Recognition of an Alba protein by an antibody Fv

The target was Alba, a DNA/RNA-binding protein from the DPANN archaea. Its site comprised several strands and adjoining loops, rich in charged residues. All structures and binding effects described here were computed, not measured.

Target sequence: MPENKPENDNVVLIGKKPTIGYVLAVLTQLSQGAKEVVIRARGKQIARAVTVLELLKRKYRPDIKTKSITTSTEDVPKEDGKVTKVSAIEIIVEA

Starting Fv: VH: QVQLVESGGGVVQPGGSLRLSCAASGFTFENFYMHWVRQVPGKGLEWVAIINDDGDSKYYADSVQGRFTISRDNSKKTLFLRMNSLRAEDTAVYYCAKAGFSPTALGYWGQGTLVTVSS VL: DIQMTQSPSTLSASVGDRVTITCRASQGISDILAWYQQKPGKAPKLLIYKASNLQSGVPSRFSGSGSGTEFTLTITSLQPEDFATYYCQQGYKGFTFGQGTKVEIK

Structure prediction before any mutation:
């Protein structure tokens, strides 16, 4: 029996690709039986993460439930090896 | 499942060069910072280099600055380390590591590939 | 350079023991500290990030605490699989590992 349940496999990190790709990533996780999907984003990608959630709710999975939305500050290394603080969001959706 | 598989290690003489590769699967490679970390057999861990998600920001340990180049090909989901002007003290197992959501921690590590610099 | 010093270098313990490992940074690093476990012949495994956050899949007997310059990793009831070497690592400026703490069976 698999004991190392891959919580990281249910995470969609929002990057710079088109928004629809991330919507499809979430839908794929749900279609494969994930009960929850975690959407995460930093900085400017926070707006895209919210757009992904709204597209799911409005169009692709209207019955989806938003379990939680939380914000944080993350430390991100720069070219000089020092960290800078950026805002982040975590959105958990349920099937 | 996250997988990281390093390759390209081997025996090389001082002053020589090698290129290490790390094949990634099971995650959206292009969204994550990636690291190289090395370990002399029987000794501790030494961080080597980091590259951001786009590949346009890189930072190196002082011990390898100017000799090593980290790079990535996001279309092939592959991380690279080009090592030039190799020295005996570069002998180590080299690990590829995926950052977590926070790039300051190394969430998943490959199995490593051994580089031996010996005359 | 931010230097990371672990104590002790070697620790002998029995199954069921509470084990505490400390890590001191040479300057303040906020909470930007991670803990790793490594068994012989294996790659390191992340246990704790940002000083106190448990990595997914890591047993709850592991915990981390601290900020600034002083940090601890605690194992509340040592199991046979916990005999390993443990490393701390800062990521505040550059990346530096501690020298390691070997936890051995008594």
């Amino acid at each position: 029996m698999p004991e190392n349940k891959p919580e990281n496999d249910n995470v969609v990190l929002i990057g710079k690709k088109p928004t629809i790709g991330y919507v499809l990533a979430v839908l794929t996780q749900l279609s494969q039986g994930a009960k929850e999907v975690v959407i995460r984003a930093r900085g400017k990608q926070i707006a895209r993460a919210v757009t992904v959630l709204e597209l799911l709710k409005r169009k692709y999975r209207p019955d989806i439930k938003t379990k939680s939305i939380t914000t944080s500050t993350e430390d991100v290394p720069k070219e000089d090896g020092k960290v800078t603080k950026v805002s982040a969001i975590e959105i958990i959706v349920e099937a | 499942q996250v997988q990281l598989v390093e390759s390209g290690g081997g025996v090389v003489q001082p002053g020589g060069s090698l290129r290490l590769s790390c094949a990634a699967s099971g995650f959206t490679f292009e969204n994550f910072y990636m690291h190289w970390v090395r370990q002399v057999p029987g000794k501790g861990l030494e961080w080597v280099a980091i590259i951001n998600d786009d590949g346009d920001s890189k930072y190196y340990a002082d011990s390898v600055q100017g000799r090593f180049t980290i790079s990535r090909d996001n279309s092939k989901k592959t991380l690279f380390l080009r090592m030039n002007s190799l020295r005996a003290e570069d002998t180590a197992v080299y690990y590829c590591a995926k950052a977590g959501f926070s790039p300051t921690a190394l969430g998943y590590w490959g199995q490593g590939t051994l580089v031996t610099v010996s005359s | 350079d931010i230097q990371m010093t672990q104590s002790p270098s070697t620790l002998s313990a029995s199954v069921g023991d509470r084990v505490t490992i400390t890590c001191r940074a040479s300057q303040g690093i906020s909470d930007i500290l991670a803990w790793y476990q490594q068994k012989p012949g294996k790659a390191p495994k992340l246990l704790i990030y940002k000083a106190s956050n448990l990595q997914s899949g890591v047993p709850s007997r592991f915990s981390g605490s601290g900020s600034g310059t002083e940090f601890t990793l605690t194992i509340t009831s040592l199991q046979p699989e916990d005999f390993a070497t443990y490393y701390c690592q800062q990521g505040y400026k550059g990346f530096t590992f501690g020298q390691g703490t070997k936890v051995e069976i008594k």

Numbering is sequential along each chain. Binder positions are marked heavy or light, and their contact partners belong to the target. Each variant was made from the best design so far, the parent.

1. Heavy Phe101Ala removed a ring that packed on Arg40. Against the parent, the variant ranked lower for predicted binding. The position kept its backbone hydrogen bond to Arg42, and heavy Lys98 and Tyr108 gained contacts with Glu7, but these apparently could not replace the ring's packing.

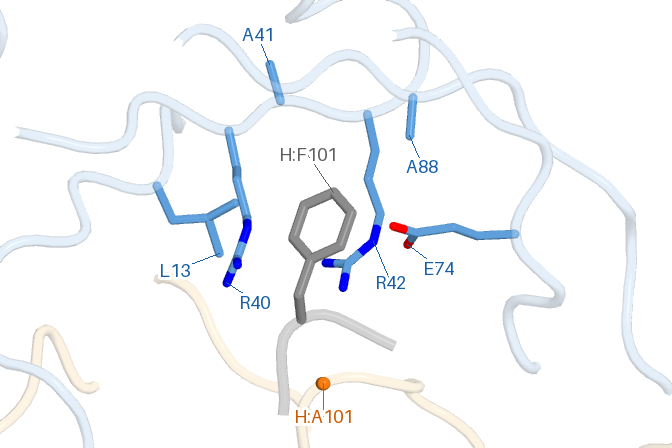
Heavy Phe101Ala near target Leu13, Arg40 and Arg42, with the old side chain gray, the new one orange and target residues blue. Dashes in these pictures mark polar contacts in a single prediction; the text follows the consensus of the predictions, so the two can differ.

2. Heavy Asp54Tyr/Thr104His replaced an aspartate salt-bridged to Lys16 and a threonine resting on Asp75 and Pro77. The pair was predicted to make a far looser binder. No reliable pose emerged; lost charge pairing or crowding by the larger side chains could have been responsible.

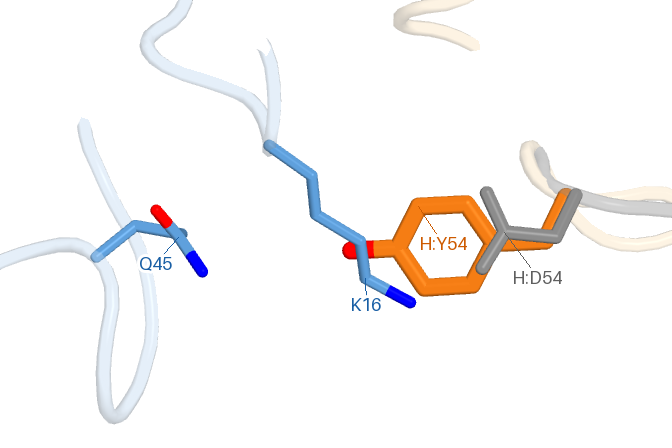
Heavy Asp54Tyr, laid onto the parent's pose, near target Lys16 and Gln45.

3. Light Gly94Arg altered a residue joined to Gly81 by a hydrogen bond between backbones. The swap appeared neutral for predicted binding, and the parent stayed. That bond, which needs no side chain, survived. The pose shifted, trading packing around Pro77 for a hydrogen bond from heavy Tyr59 to the Lys78 backbone.

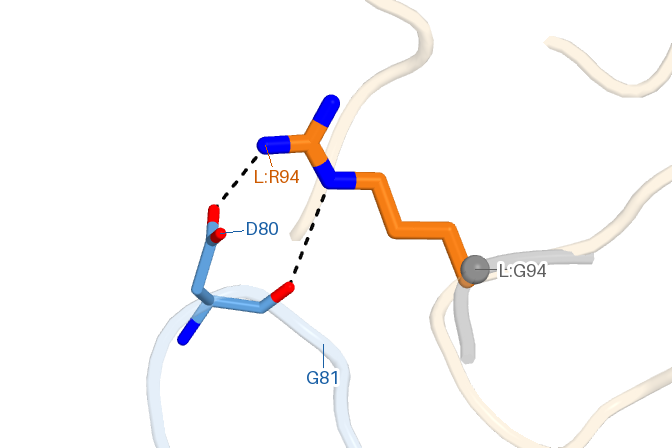
Light Gly94Arg beside target Asp80 and Gly81.

4. Light Gln55Glu/Tyr92Ser/Lys93Asn changed a glutamine without steady contacts, a tyrosine that packed on and backbone-bonded to Val83, and a lysine lying against Lys82. The calculations suggested a probable gain in affinity, and this became the parent. Light Ser92 and Asn93 only grazed the target, light Glu55 sat near the like-charged Glu7, and heavy Lys98 gained a salt bridge to Glu7. Removing positive charge beside Lys82 may have helped, but no swap was tested alone.

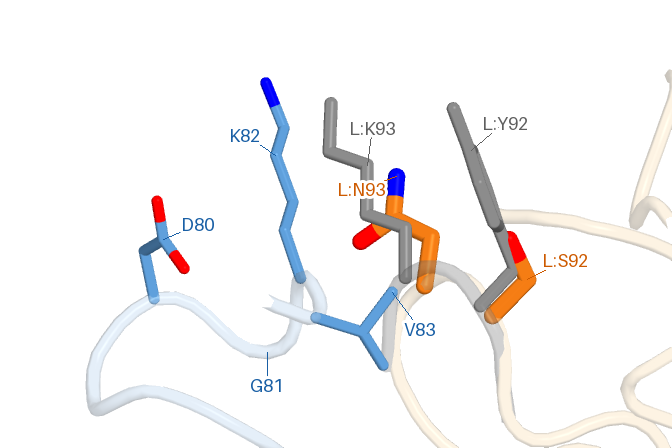
Light Tyr92Ser/Lys93Asn beside target Gly81, Lys82 and Val83.

5. Heavy Lys98Tyr replaced the lysine now paired with Glu7. The variant ranked far below the parent in predicted binding and had no dependable pose. Because the starting design had docked without that bridge, the ring may also have disturbed the base of heavy CDR3.

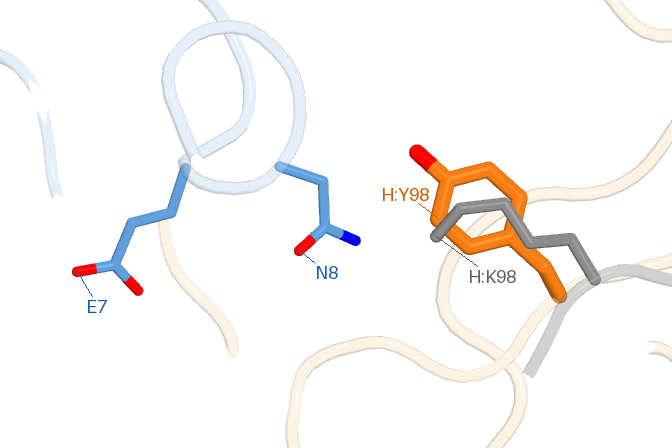
Heavy Lys98Tyr near target Glu7 and Asn8.

6. Heavy Phe101Leu/Pro103Ala with light Gly94Asp changed three contacts: the ring lying among Leu13, Arg40, Arg42, Glu74 and Ala88, the proline against Arg42 and Pro77, and the glycine bonded to Gly81. Much looser binding was predicted. The complex could not be modelled with confidence, and the contributions of lost packing and added charge remained unresolved.

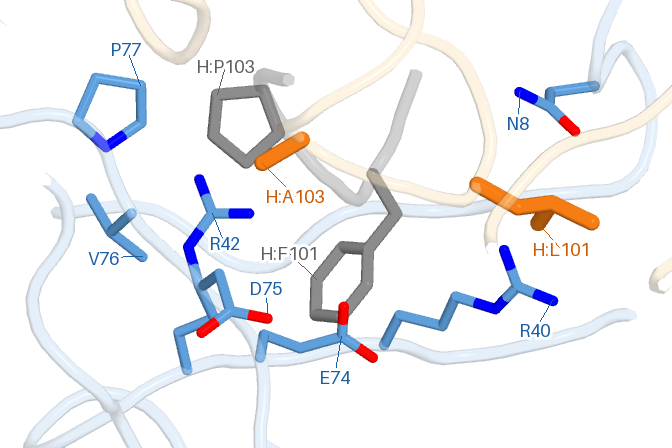
Heavy Phe101Leu/Pro103Ala, laid onto the parent's pose, near target Arg40, Arg42, Glu74 and Pro77.

7. Heavy Asn31Phe with light Ser30Glu replaced an asparagine that touched Leu13 and hydrogen-bonded to its backbone, and a serine with no steady partner. The pair seemed to help predicted binding and was carried forward. In a shifted pose, heavy Phe31 packed on Leu13, Ile14 and Arg42 and bonded to Arg42 through its backbone. Light Glu30 formed a salt bridge with Lys85, despite lying near Asp75. Together these plausibly outweighed the loss of the Glu7 bridge.

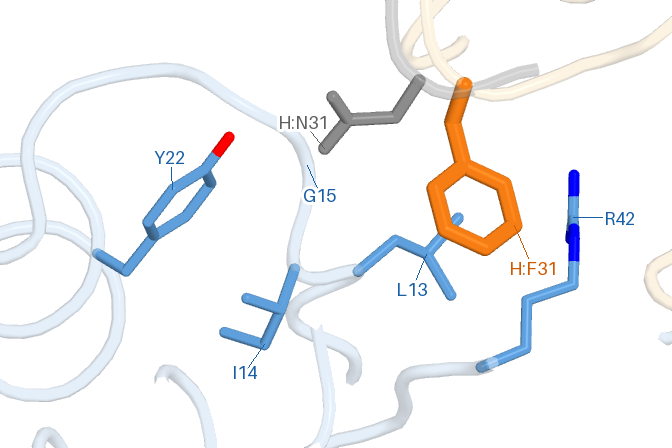
Heavy Asn31Phe among target Leu13, Ile14 and Arg42.

8. Heavy Phe101Arg put a charge in place of the ring packed on Leu13, Arg40, Glu74 and Ala88. The model indicated a probable loss of affinity. Arginine reached Glu90 but lay near the like-charged Arg40, and the pose moved, breaking the bridge from heavy Glu30 to Lys17. As with alanine, the missing aromatic packing was a likely cause.

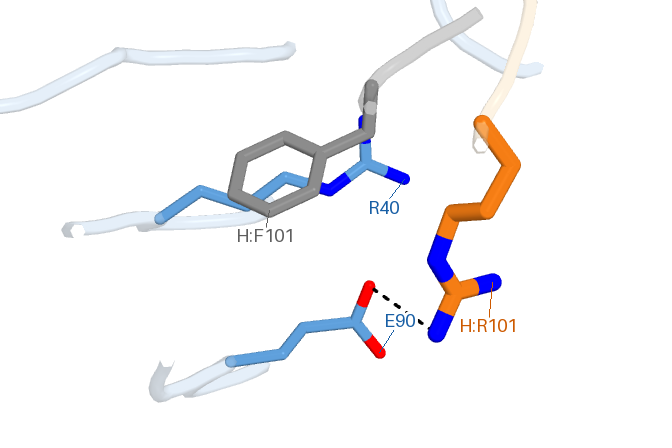
Heavy Phe101Arg near target Arg40 and Glu90, with the parent laid onto the new pose.

9. Heavy Tyr59Thr with light Ile32Lys replaced a ring covering Asp80 and Gly81 and an isoleucine against Asp75. Predicted binding ranked far below the parent's, with no credible pose. Threonine may have been too short, or lysine poorly accommodated despite the neighboring acid.

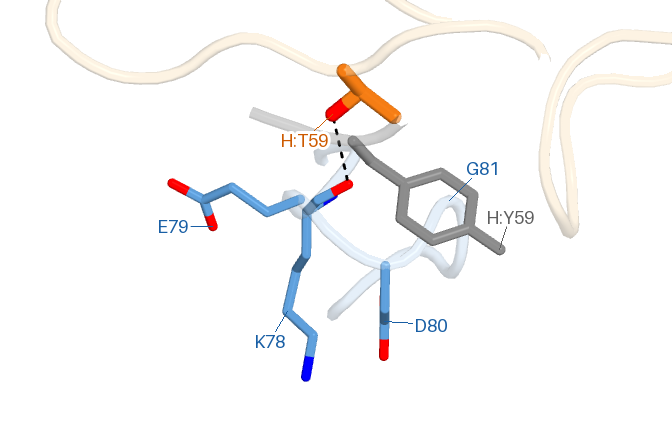
Heavy Tyr59Thr beside target Glu79, Asp80 and Gly81.

10. Light Tyr49Arg changed a framework residue that packed on Glu3. The binder was predicted to be neither tighter nor looser, so the parent was kept. Arginine found no steady partner, suggesting that this contact with the target's N-terminus mattered little.

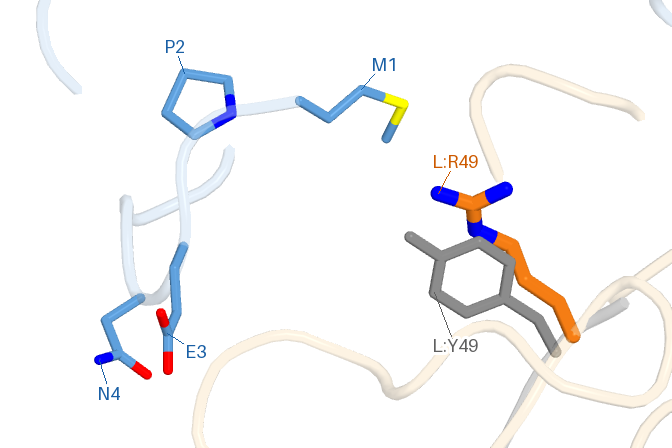
Light Tyr49Arg near target Pro2, Glu3 and Asn4.

11. Heavy Ser102Val/Pro103Val replaced a serine that brushed Glu3, Glu74 and Asp75 and a proline seated on Val76 and Pro77. The pair appeared to hurt predicted binding severely. Heavy Val102 made no lasting contact, heavy Val103 kept only Pro77, and the shifted pose separated heavy Phe31 from Arg42. Adjacent branched residues may have distorted the loop.

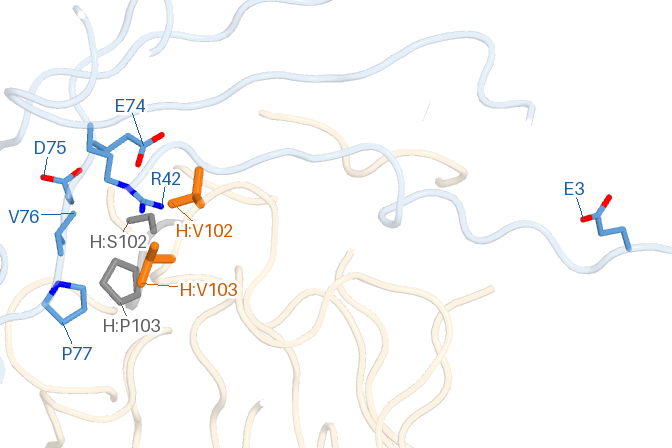
Heavy Ser102Val/Pro103Val near target Glu74, Asp75, Val76 and Pro77.

12. Heavy Tyr59His exchanged the ring over Asp80 and Gly81 for a smaller one. It probably made no real difference to computed affinity and was not retained. Histidine preserved both contacts, touched Glu79 and hydrogen-bonded to its backbone, so either ring seemed able to cover this loop.

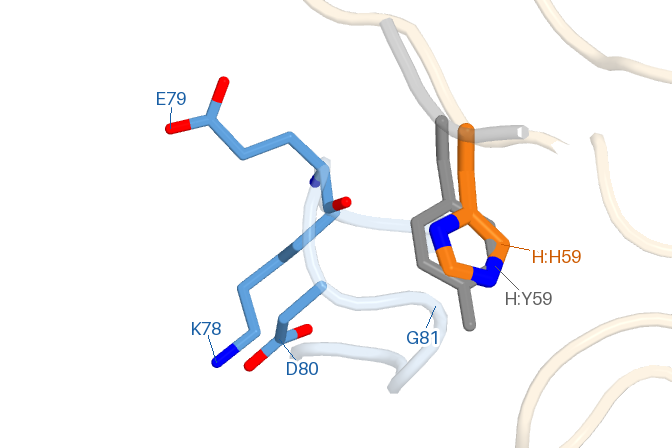
Heavy Tyr59His beside target Glu79, Asp80 and Gly81.

13. Heavy Ser102Gly removed the side chain of the residue skimming Glu3, Glu74 and Asp75. The variant ranked higher for predicted binding and became the parent. Glycine only grazed Glu74, and heavy Tyr33 lost contact with Pro77, so the contacts did not explain the gain. Glycine may have eased the turn between heavy Phe101 and Pro103.

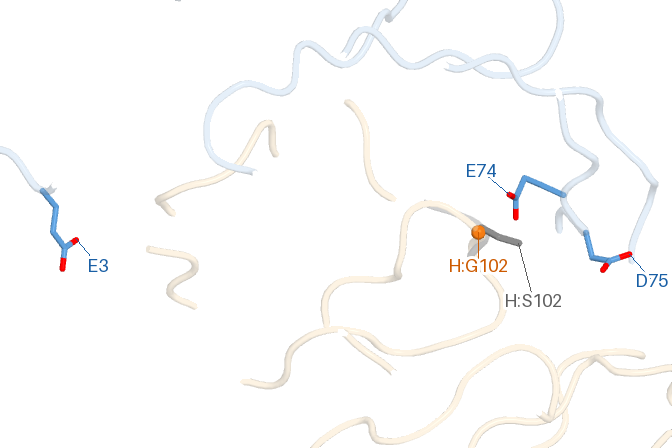
Heavy Ser102Gly near target Glu3, Glu74 and Asp75.

14. Heavy Phe31Leu replaced the ring spanning Leu13, Ile14 and Arg42. A far looser binder was predicted. Leucine held only Leu13 and lost the backbone bond to Arg42, although light Lys50 gained a salt bridge with Asp75. Hydrophobicity alone seemed insufficient without the ring's reach and flat face.

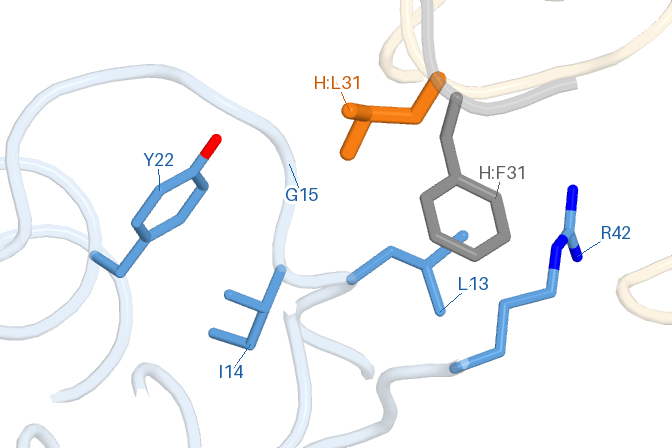
Heavy Phe31Leu among target Leu13, Ile14 and Arg42.

15. Heavy Ile50Tyr enlarged a residue packed on Pro77. Predicted binding appeared unchanged, and the parent stood. Tyrosine kept Pro77 and added packing and a hydrogen bond to the backbone of Lys78, while light Lys50 lost its bond to the Thr73 backbone. The gains and losses may have cancelled.

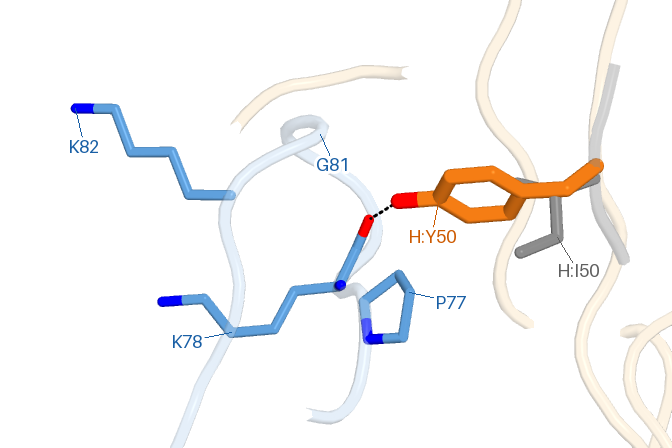
Heavy Ile50Tyr beside target Pro77 and Lys78.

The best design was variant 13, predicted to bind far better than the start. It carried heavy Asn31Phe/Ser102Gly and light Ser30Glu/Gln55Glu/Tyr92Ser/Lys93Asn.

Final Fv: VH: QVQLVESGGGVVQPGGSLRLSCAASGFTFEFFYMHWVRQVPGKGLEWVAIINDDGDSKYYADSVQGRFTISRDNSKKTLFLRMNSLRAEDTAVYYCAKAGFGPTALGYWGQGTLVTVSS VL: DIQMTQSPSTLSASVGDRVTITCRASQGIEDILAWYQQKPGKAPKLLIYKASNLESGVPSRFSGSGSGTEFTLTITSLQPEDFATYYCQQGSNGFTFGQGTKVEIK

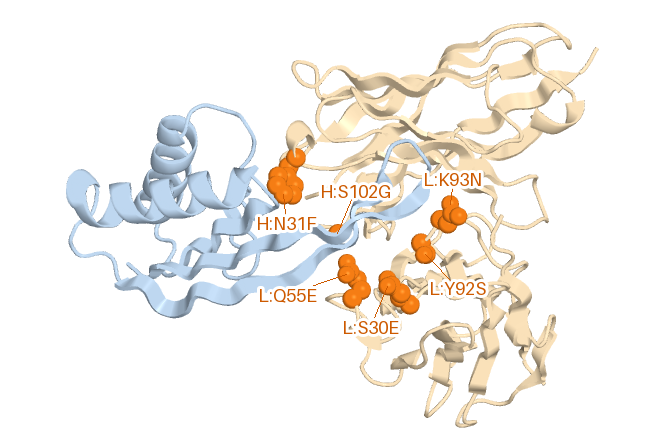
The final complex, with the target pale blue, the binder pale orange and side chains that differ from the start as orange spheres.

Overall, the predictions favored phenylalanine at heavy 31 and 101, covering the surface around target Leu13, Arg40 and Arg42, and glycine at heavy 102. The best design also kept heavy Pro103 and Thr104 against target Asp75 to Pro77, and paired heavy Glu30, heavy Asp54 and light Glu30 with target Lys17, Lys16 and Lys85, although none of these was tested singly. Heavy 59 accepted tyrosine or histidine, and heavy 50, light 49 and light 94 each tolerated a substitution without gain. The predictions argued against shrinking either phenylalanine, placing a positive charge at heavy 101, putting tyrosine at heavy 98, or introducing valines together at heavy 102 and 103.